A leucine on one of the target's helices lay at the heart of the site, met by both framework and CDR2 side chains of the starting nanobody. The target was the Na+-translocating membrane potential-generating system MpsC domain-containing protein from Atribacterota, possibly a single domain of it.

Target sequence: MKKKSELESQISSTLIQFEKEYMGRGPVDIKTYLFDDIVFIRLKGVLTKAETQLASGGSKDNRDLIKRVRIELLEKGRPLLEAIIENILNRKVVSLHTDISTRTGERLIIFTLNEPLNDLV

Starting nanobody: EVQLVESGGGLVQPGGSLRLSCAASGYTFGIDLTGWYRQAPGKGREFVAAIFRNGKIVYADSVKGRFTISRDNSKNTVYLQMNSLRAEDTAVYYCAATNFGYPPKTYWGQGTQVTVSS

Structure prediction before any mutation:
């Protein structure tokens, strides 16, 4: 029986690599939660200093541009990211939901799975 | 402690084919994922295709139907068959092998150039 905390740590570490390879920098902090059929991932510090400065000017257009660029980068690596999650958890990914806060530099990534994670302790 | 050597790159015309090889040596026992990534000048690194230890294969959407990844365990080698090549496939192609341990570790090759031009 696999420990929940070990799987959460494994996913967090893998996401750090994914963020570095596909987003251009790794997060400052990351936390993963597994419950029911959900993988919930919170990453902090995902924006560069330049992006943070651009977003802090109050322009909605600048913040929207940053979000679109970050979404496009995620989509290029999404098949690999989903496959990694499926491999670690032995489940199928049904959906992915994500957003980034340009105000705080925080990203949320949420996967839904085809079956609950009832075999975790 | 894992060494990766890519080969098979070169110059090819649009519509042509190339086969890349990634030979692994050293301690490969813990490798969970081996794959191909590419980087065009002035752009970020892009996922292309990967194969898991259990044989599951994943492709980037941009190469599905044109590229095929395969593995020969007796030679510790992973291949990328690239068909119907387009100018936008021009890049340095890197092989990477990942151990999903804690912490995870990724080993990279030196890269092989693929150029698609008339």
């Amino acid at each position: 029986m696999k420990k929940k905390s070990e799987l959460e740590s494994q996913i967090s570490s893998t996401l750090i690599q994914f963020e570095k390879e596909y987003m251009g920098r790794g997060p400052v902090d990351i936390k993963t939660y597994l419950f029911d059929d959900i993988v919930f991932i919170r990453l902090k510090g995902v924006l560069t200093k330049a992006e943070t400065q651009l977003a802090s000017g109050g322009s909605k257009d600048n913040r929207d541009l940053i979000k679109r660029v970050r979404i496009e980068l995620l989509e290029k690596g999404r098949p690999l990211l989903e496959a990694i999650i499926e491999n670690i958890l032995n489940r199928k990914v049904v959906s992915l939901h994500t957003d980034i806060s340009t105000r705080t530099g925080e990203r949320l990534i949420i996967f839904t799975l085809n079956e609950p994670l009832n075999d975790l302790v | 402690e894992v060494q990766l050597v890519e080969s098979g790159g070169g110059l090819v015309q649009p519509g042509g084919s190339l086969r890349l090889s990634c030979a692994a040596s050293g301690y490969t026992f813990g490798i969970d994922l081996t794959g191909w990534y590419r980087q065009a000048p002035g752009k970020g690194r892009e996922f292309v295709a990967a194969i898991f230890r259990n044989g599951k294969i994943v492709y980037a959407d941009s190469v599905k139907g044109r590229f095929t990844i395969s593995r020969d365990n007796s030679k510790n080698t992973v291949y990328l068959q690239m068909n119907s090549l387009r100018a936008e496939d021009t890049a340095v192609y890197y092989c990477a092998a990942t151990n999903f341990g804690y912490p995870p570790k990724t080993y990279w090759g030196q890269g092989t150039q693929v150029t698609v031009s008339s």

Every structure and outcome here was computed, and nothing was measured. Numbering is sequential along each chain, not by an antibody scheme.

That leucine was the target's Leu80. Each candidate carried replacements in the nanobody and was compared with the reference, the best design so far, initially the starting sequence.

## Candidate 1

Phenylalanines 52 and 100 went to leucine, and tyrosine 102 to phenylalanine. Phe52, in CDR2, had rested on the target's Ala83, Ile84 and Asn87. In CDR3, Phe100 had covered the target's Thr14 and Ile84, while Tyr102 grazed its Ser9 and Ser13. The predicted result was far worse than the reference. No reliable pose emerged, though losing both rings around the target's Ile84 plausibly thinned the hydrophobic contact.

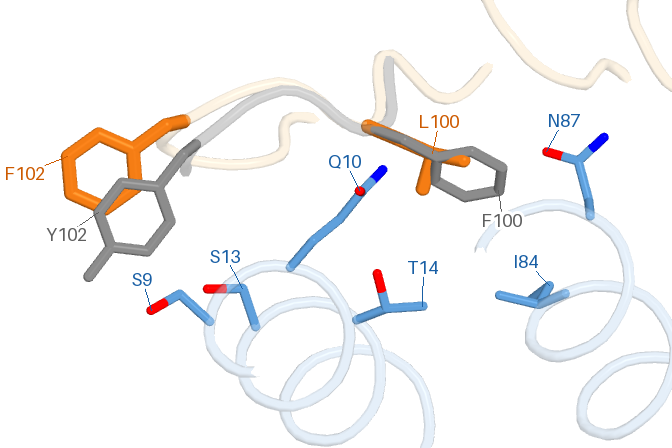
Leu100 and Phe102, laid onto the reference pose, near the target's Ser9, Ser13, Thr14 and Ile84, with old side chains gray, new ones orange and target residues blue. Only one of the repeated predictions is pictured each time, with dashes for its possible hydrogen bonds; the discussion ignores those that don't recur across predictions.

## Candidate 2

Phenylalanine 100, lying against the target's Thr14 and Ile84, changed to tyrosine. The modelled binder was about as sticky as before, and the reference stood. Tyrosine kept both contacts, suggesting that the ring tolerated a hydroxyl. The binder's Asn54 gained a hydrogen bond to the target's Asn87, without evident benefit.

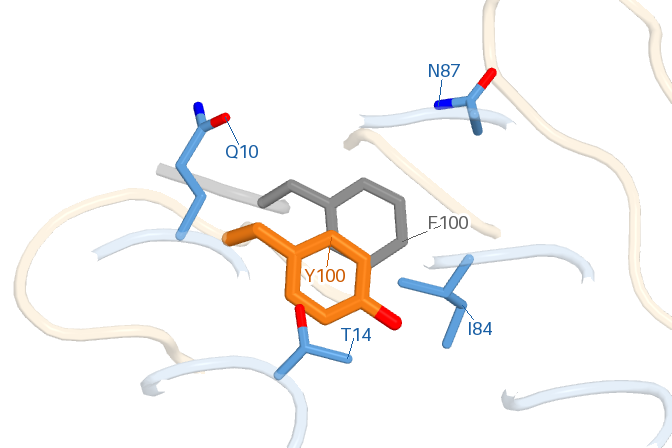
Phenylalanine 100 to tyrosine, beside the target's Thr14, Ile84 and Asn87.

## Candidate 3

Phenylalanine 29, a CDR1 residue without steady target contact, went to serine, while phenylalanines 52 and 100, both on the target's Ile84, went to leucine. Relative to the reference, the prediction strongly disfavored complex formation. The pose was uncertain, but the leucine pair shared with candidate 1 became the natural suspect.

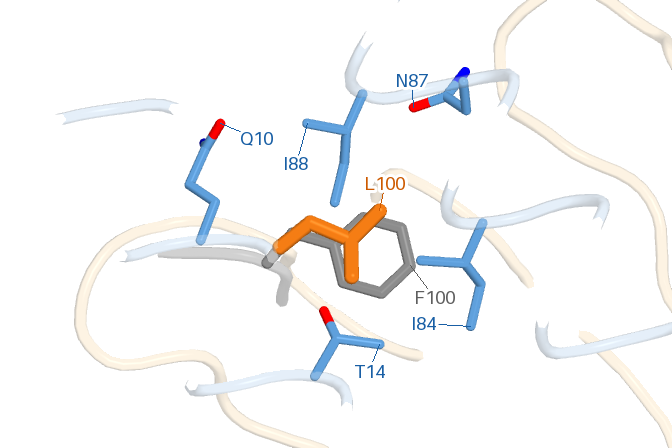
Phenylalanine 100 to leucine, with the target's Thr14, Ile84 and Ile88.

## Candidate 4

The replacements were phenylalanine 52 to leucine, valine 58 to lysine and tyrosine 102 to leucine. Val58 had sat on the target's Pro79, Leu80 and Ala83, adjoining Phe52's patch, and Tyr102 had skimmed the target's serines. The binder's predicted hold was much weaker, with no dependable pose. A charge on that nonpolar patch could be costly, though lysine's effect was not isolated.

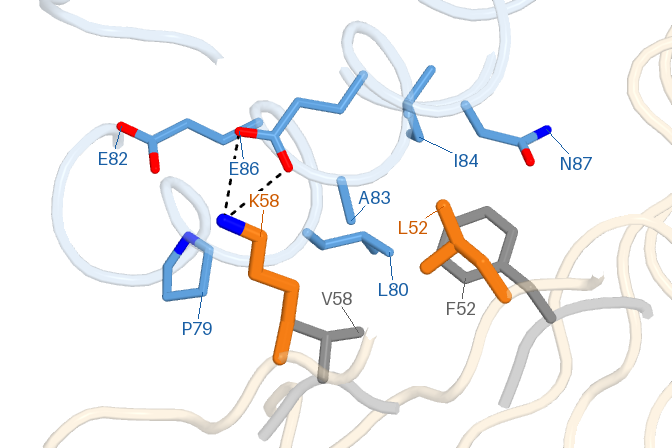
Lys58 and Leu52 in the binder, facing the target's Pro79, Leu80, Ala83 and Ile84.

## Candidate 5

Alanine 50 went to lysine, and valine 58 and phenylalanine 100 to isoleucine. Ala50 had brushed the target's Leu80, Val58 had leaned on it, and Phe100 had covered the target's Ile84. With these replacements, the complex was expected to be far less stable. No pose was trustworthy; crowding near the target's Leu80 and the lost ring were both possible causes.

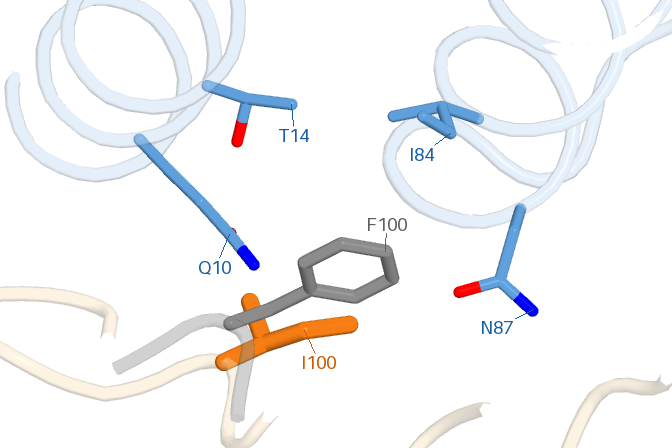
Phenylalanine 100 to isoleucine, laid onto the reference pose near the target's Thr14 and Ile84.

## Candidate 6

This candidate took lysine 56 to isoleucine, tyrosine 59 to histidine and proline 104 to arginine. Lys56 had formed a salt bridge with the target's Glu86, Tyr59 had grazed its Pro79, and Pro104 had pressed on its Ser13 and Gln17. The computed outcome was far worse, and the binder could not be placed reliably. Isoleucine cannot form a salt bridge, and arginine may have been too bulky.

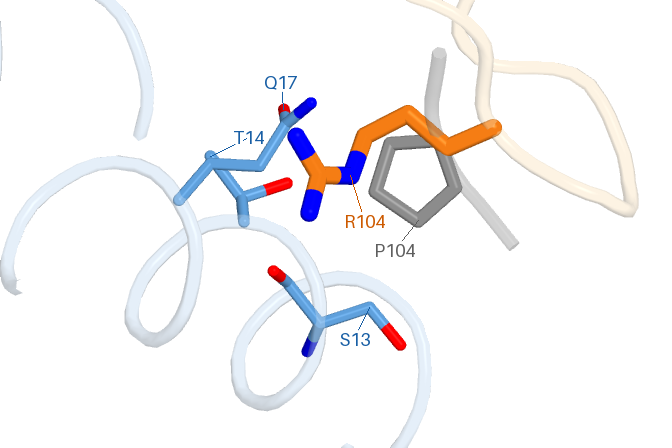
Proline 104 to arginine, laid onto the reference pose by the target's Ser13 and Gln17.

## Candidate 7

Phenylalanine 100 went to aspartate, and tyrosine 102 and proline 104 to leucine. Together these CDR3 residues had touched the target's Ser9, Ser13, Thr14, Gln17 and Ile84. The binder came out less sticky in the prediction, without a clear pose. A carboxylate would be a poor partner for the target's Ile84, although the leucines may have contributed.

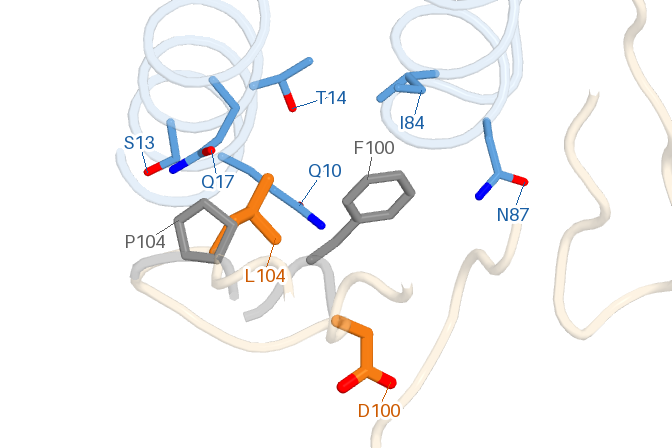
Leu104 and Asp100 in the binder, with the target's Ser13, Thr14, Gln17 and Ile84.

## Candidate 8

Tyrosine 59, only just reaching the target's Pro79, changed to arginine. Compared with the reference, this seemed to disfavor the modelled complex. Arginine made the same marginal contact, so the contacts did not explain the loss.

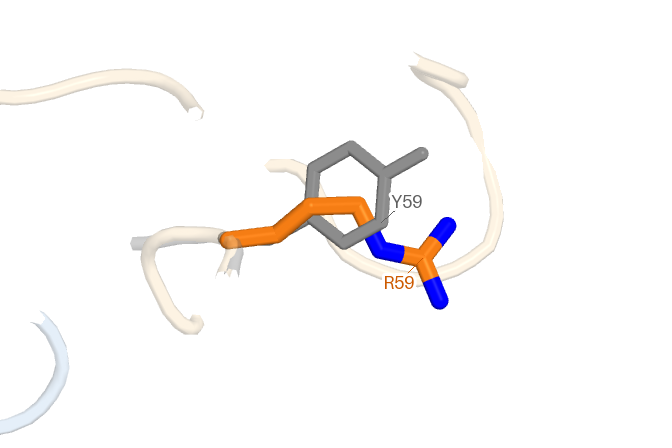
Tyrosine 59 to arginine, with no target residue close enough to be drawn.

## Candidate 9

Phenylalanine 52 went to glutamine, threonine 98 to leucine and phenylalanine 100 to glutamate. Both rings had met the target's Ile84, whereas Thr98 had no steady partner. This variant's predicted grip was far weaker, and its pose unresolved. Polar groups probably could not substitute for the rings' broad nonpolar faces.

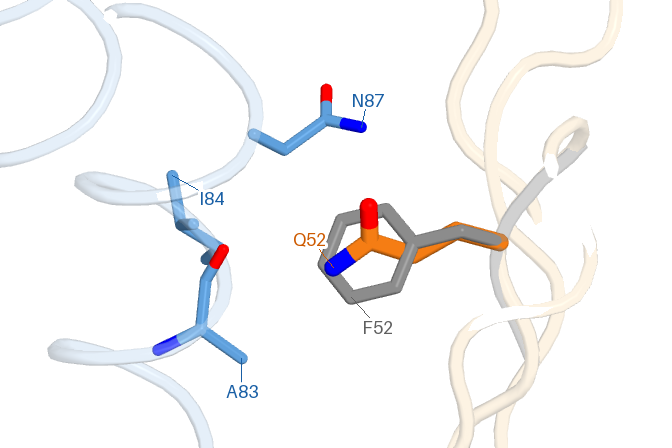
Phenylalanine 52 to glutamine, laid onto the reference pose by the target's Ala83, Ile84 and Asn87.

## Candidate 10

Valine 58, nestled against the target's Pro79, Leu80 and Ala83, changed to tyrosine. Given this replacement alone, the complex was expected to be much less stable. No credible pose remained, suggesting that the spot could not accommodate either the ring or its hydroxyl.

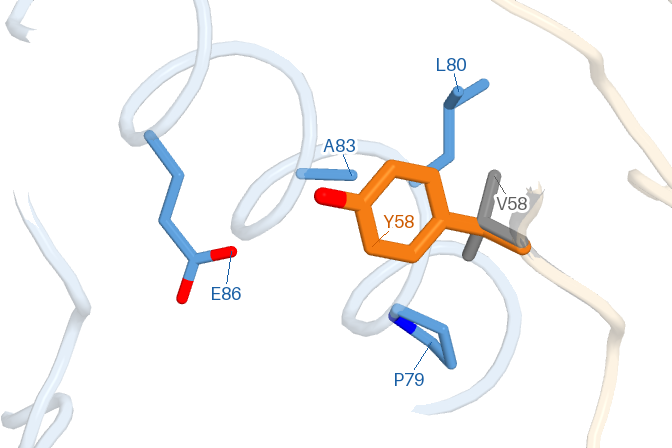
Valine 58 to tyrosine, laid onto the reference pose against the target's Pro79, Leu80 and Ala83.

## Candidate 11

Valine 58, on that same patch, went to phenylalanine. The prediction was far worse than for the reference, again without a settled pose. Since phenylalanine lacks the hydroxyl, bulk was the likelier problem for both rings.

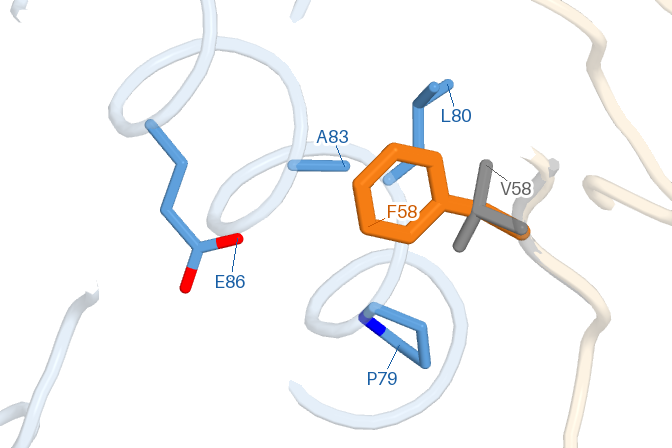
Valine 58 to phenylalanine, laid onto the reference pose near the target's Pro79, Leu80 and Ala83.

## Candidate 12

Phenylalanine 52 and lysine 105 went to asparagine, and tyrosine 102 to leucine. Phe52 had covered the target's Ala83, Ile84 and Asn87, while Tyr102 and Lys105 had only brushed its serines and Gln17, respectively. The modelled binder was far less sticky and had no firm pose. Losing Phe52 seemed the likeliest cause, as it had made the most substantial contact.

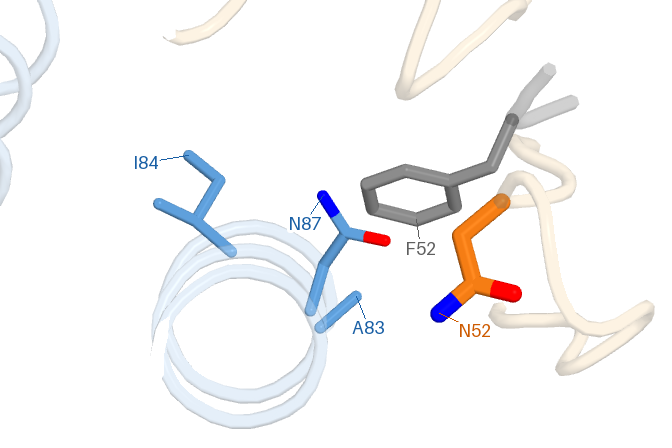
Phenylalanine 52 to asparagine, opposite the target's Ala83, Ile84 and Asn87.

## Candidate 13

The replacements were isoleucine 57 to leucine, threonine 98 to glutamine and tyrosine 102 to leucine. Only Tyr102 had touched the target, lightly, at Ser9 and Ser13. Relative to the reference, the set was predicted to favor complex formation, and all three were carried into a new reference.

Leu102 settled against the target's Ser9 and Gln10, and the binder's Arg45 gained a salt bridge with the target's Glu21. Leu57 and Gln98 made no steady contact. Leucine may have fitted the helix more closely than tyrosine, but the credit could not be divided. Its earlier appearances had all coincided with losing Phe52 or Phe100, which could have masked a benefit.

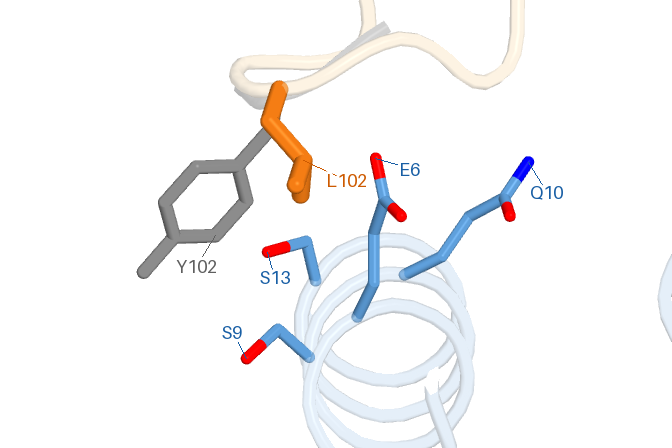
Tyrosine 102 to leucine, alongside the target's Glu6, Ser9, Gln10 and Ser13.

## Candidate 14

Proline 104 changed to alanine. In the reference, it had lain on the target's Ser13 and Gln17, with a backbone hydrogen bond to the latter. The variant's predicted hold was stronger, and it became the reference.

Ala104 stayed against the target's Ser13 and formed a backbone hydrogen bond to it. The binder's Phe100 extended onto the target's Asn87 and Ile88, and its Leu33 reached the target's Ile84, although the Arg45 salt bridge disappeared. Unlike proline, alanine has a backbone NH, and its small size may have let CDR3 sit closer. Arginine and leucine, tried here only in combinations, offered the NH without the compactness.

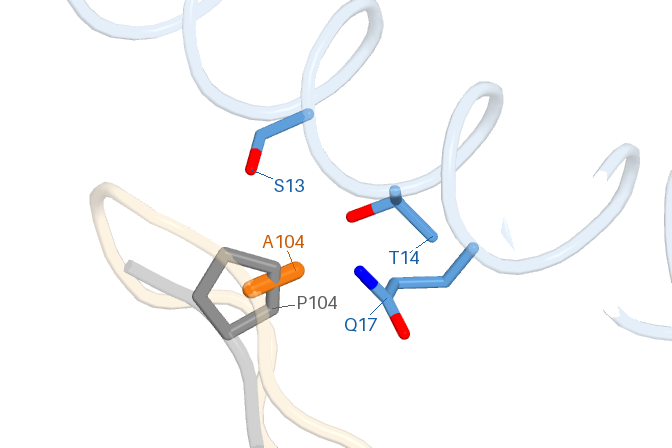
Proline 104 to alanine, next to the target's Ser13, Thr14 and Gln17.

## Candidate 15

Phenylalanine 52 went to tryptophan, valine 58 to threonine and tyrosine 59 to phenylalanine. These residues had lined the target's helix from Pro79 to Asn87, Tyr59 only marginally. With this set, the complex was expected to be far less stable, so the reference remained.

Trp52 and Phe59 kept their predecessors' partners, but Thr58 lost the target's Leu80, and the contacts just gained by the binder's Leu33 and Phe100 vanished. The larger ring may have propped the surfaces apart, or threonine's hydroxyl may have suited the nonpolar patch poorly.

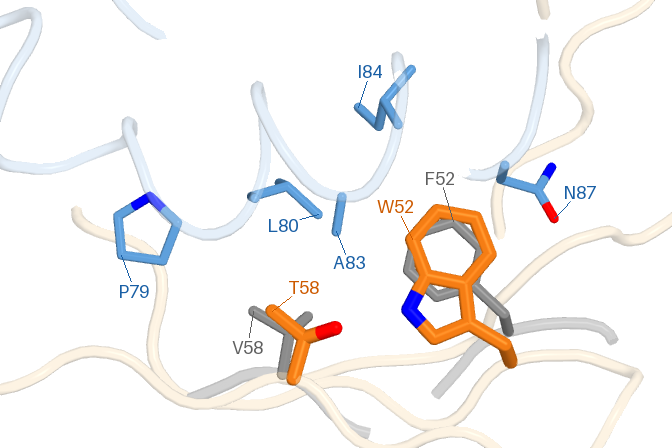
Trp52 and Thr58 in the binder, along the target's Pro79, Leu80, Ala83, Ile84 and Asn87.

## Candidate 16

Lysine 105, which had no steady target contact in the reference, changed to glutamate. The computed result was about equivalent, and lysine was retained. Glutamate found no partner either, probably explaining why reversing the charge mattered so little.

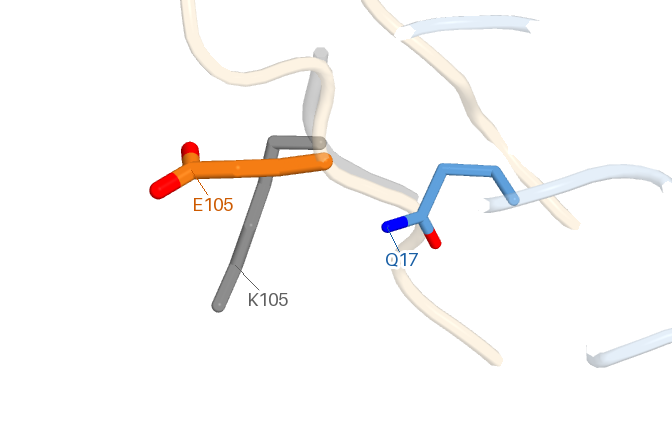
Lysine 105 to glutamate, with the target's Gln17.

## What the predictions favored

Candidate 14 was the best overall, carrying Leu57, Gln98, Leu102 and Ala104. It was predicted to bind far better than the starting design, with moderate confidence in the interface.

Final nanobody: EVQLVESGGGLVQPGGSLRLSCAASGYTFGIDLTGWYRQAPGKGREFVAAIFRNGKLVYADSVKGRFTISRDNSKNTVYLQMNSLRAEDTAVYYCAAQNFGLPAKTYWGQGTQVTVSS

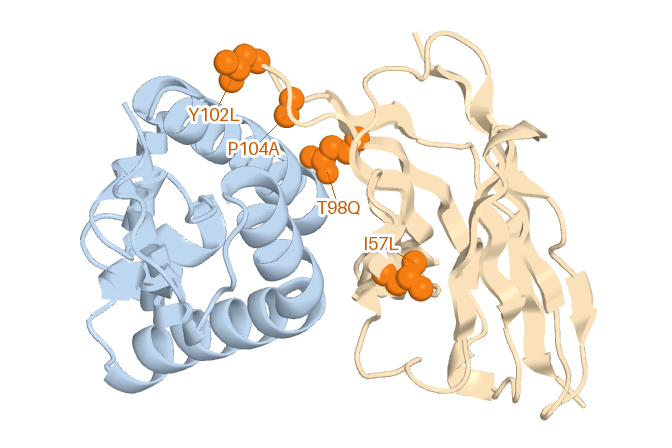
The final complex, with the target pale blue, the binder pale orange and side chains differing from the start as orange spheres.

The predictions favored nonpolar cover over the target's Leu80 and Ile84. The binder's Leu33, Tyr37, Phe47 and Val58 surrounded the former, and its Leu33, Phe52 and Phe100 met the latter. Position 58 appeared to need a small hydrophobic side chain. Phenylalanine was favored at 52, and either phenylalanine or tyrosine at 100, although other replacements at these two positions came only in combinations.

Along the target's helix from Ser9 to Gln17, the models favored leucine at binder position 102 and a compact alanine at 104, supported by hydrogen bonds from the backbone at 100 and 104 and from Thr106. At the edges, the binder's Trp108 rested on the target's Glu21, and its Lys56 paired with the target's Glu86 despite the like charge of the target's nearby Lys92.

The clearest things to avoid were aromatic rings at binder position 58 and arginine at 59. More tentatively, the predictions argued against giving up the rings at 52 and 100, or placing charges against the hydrophobic patch.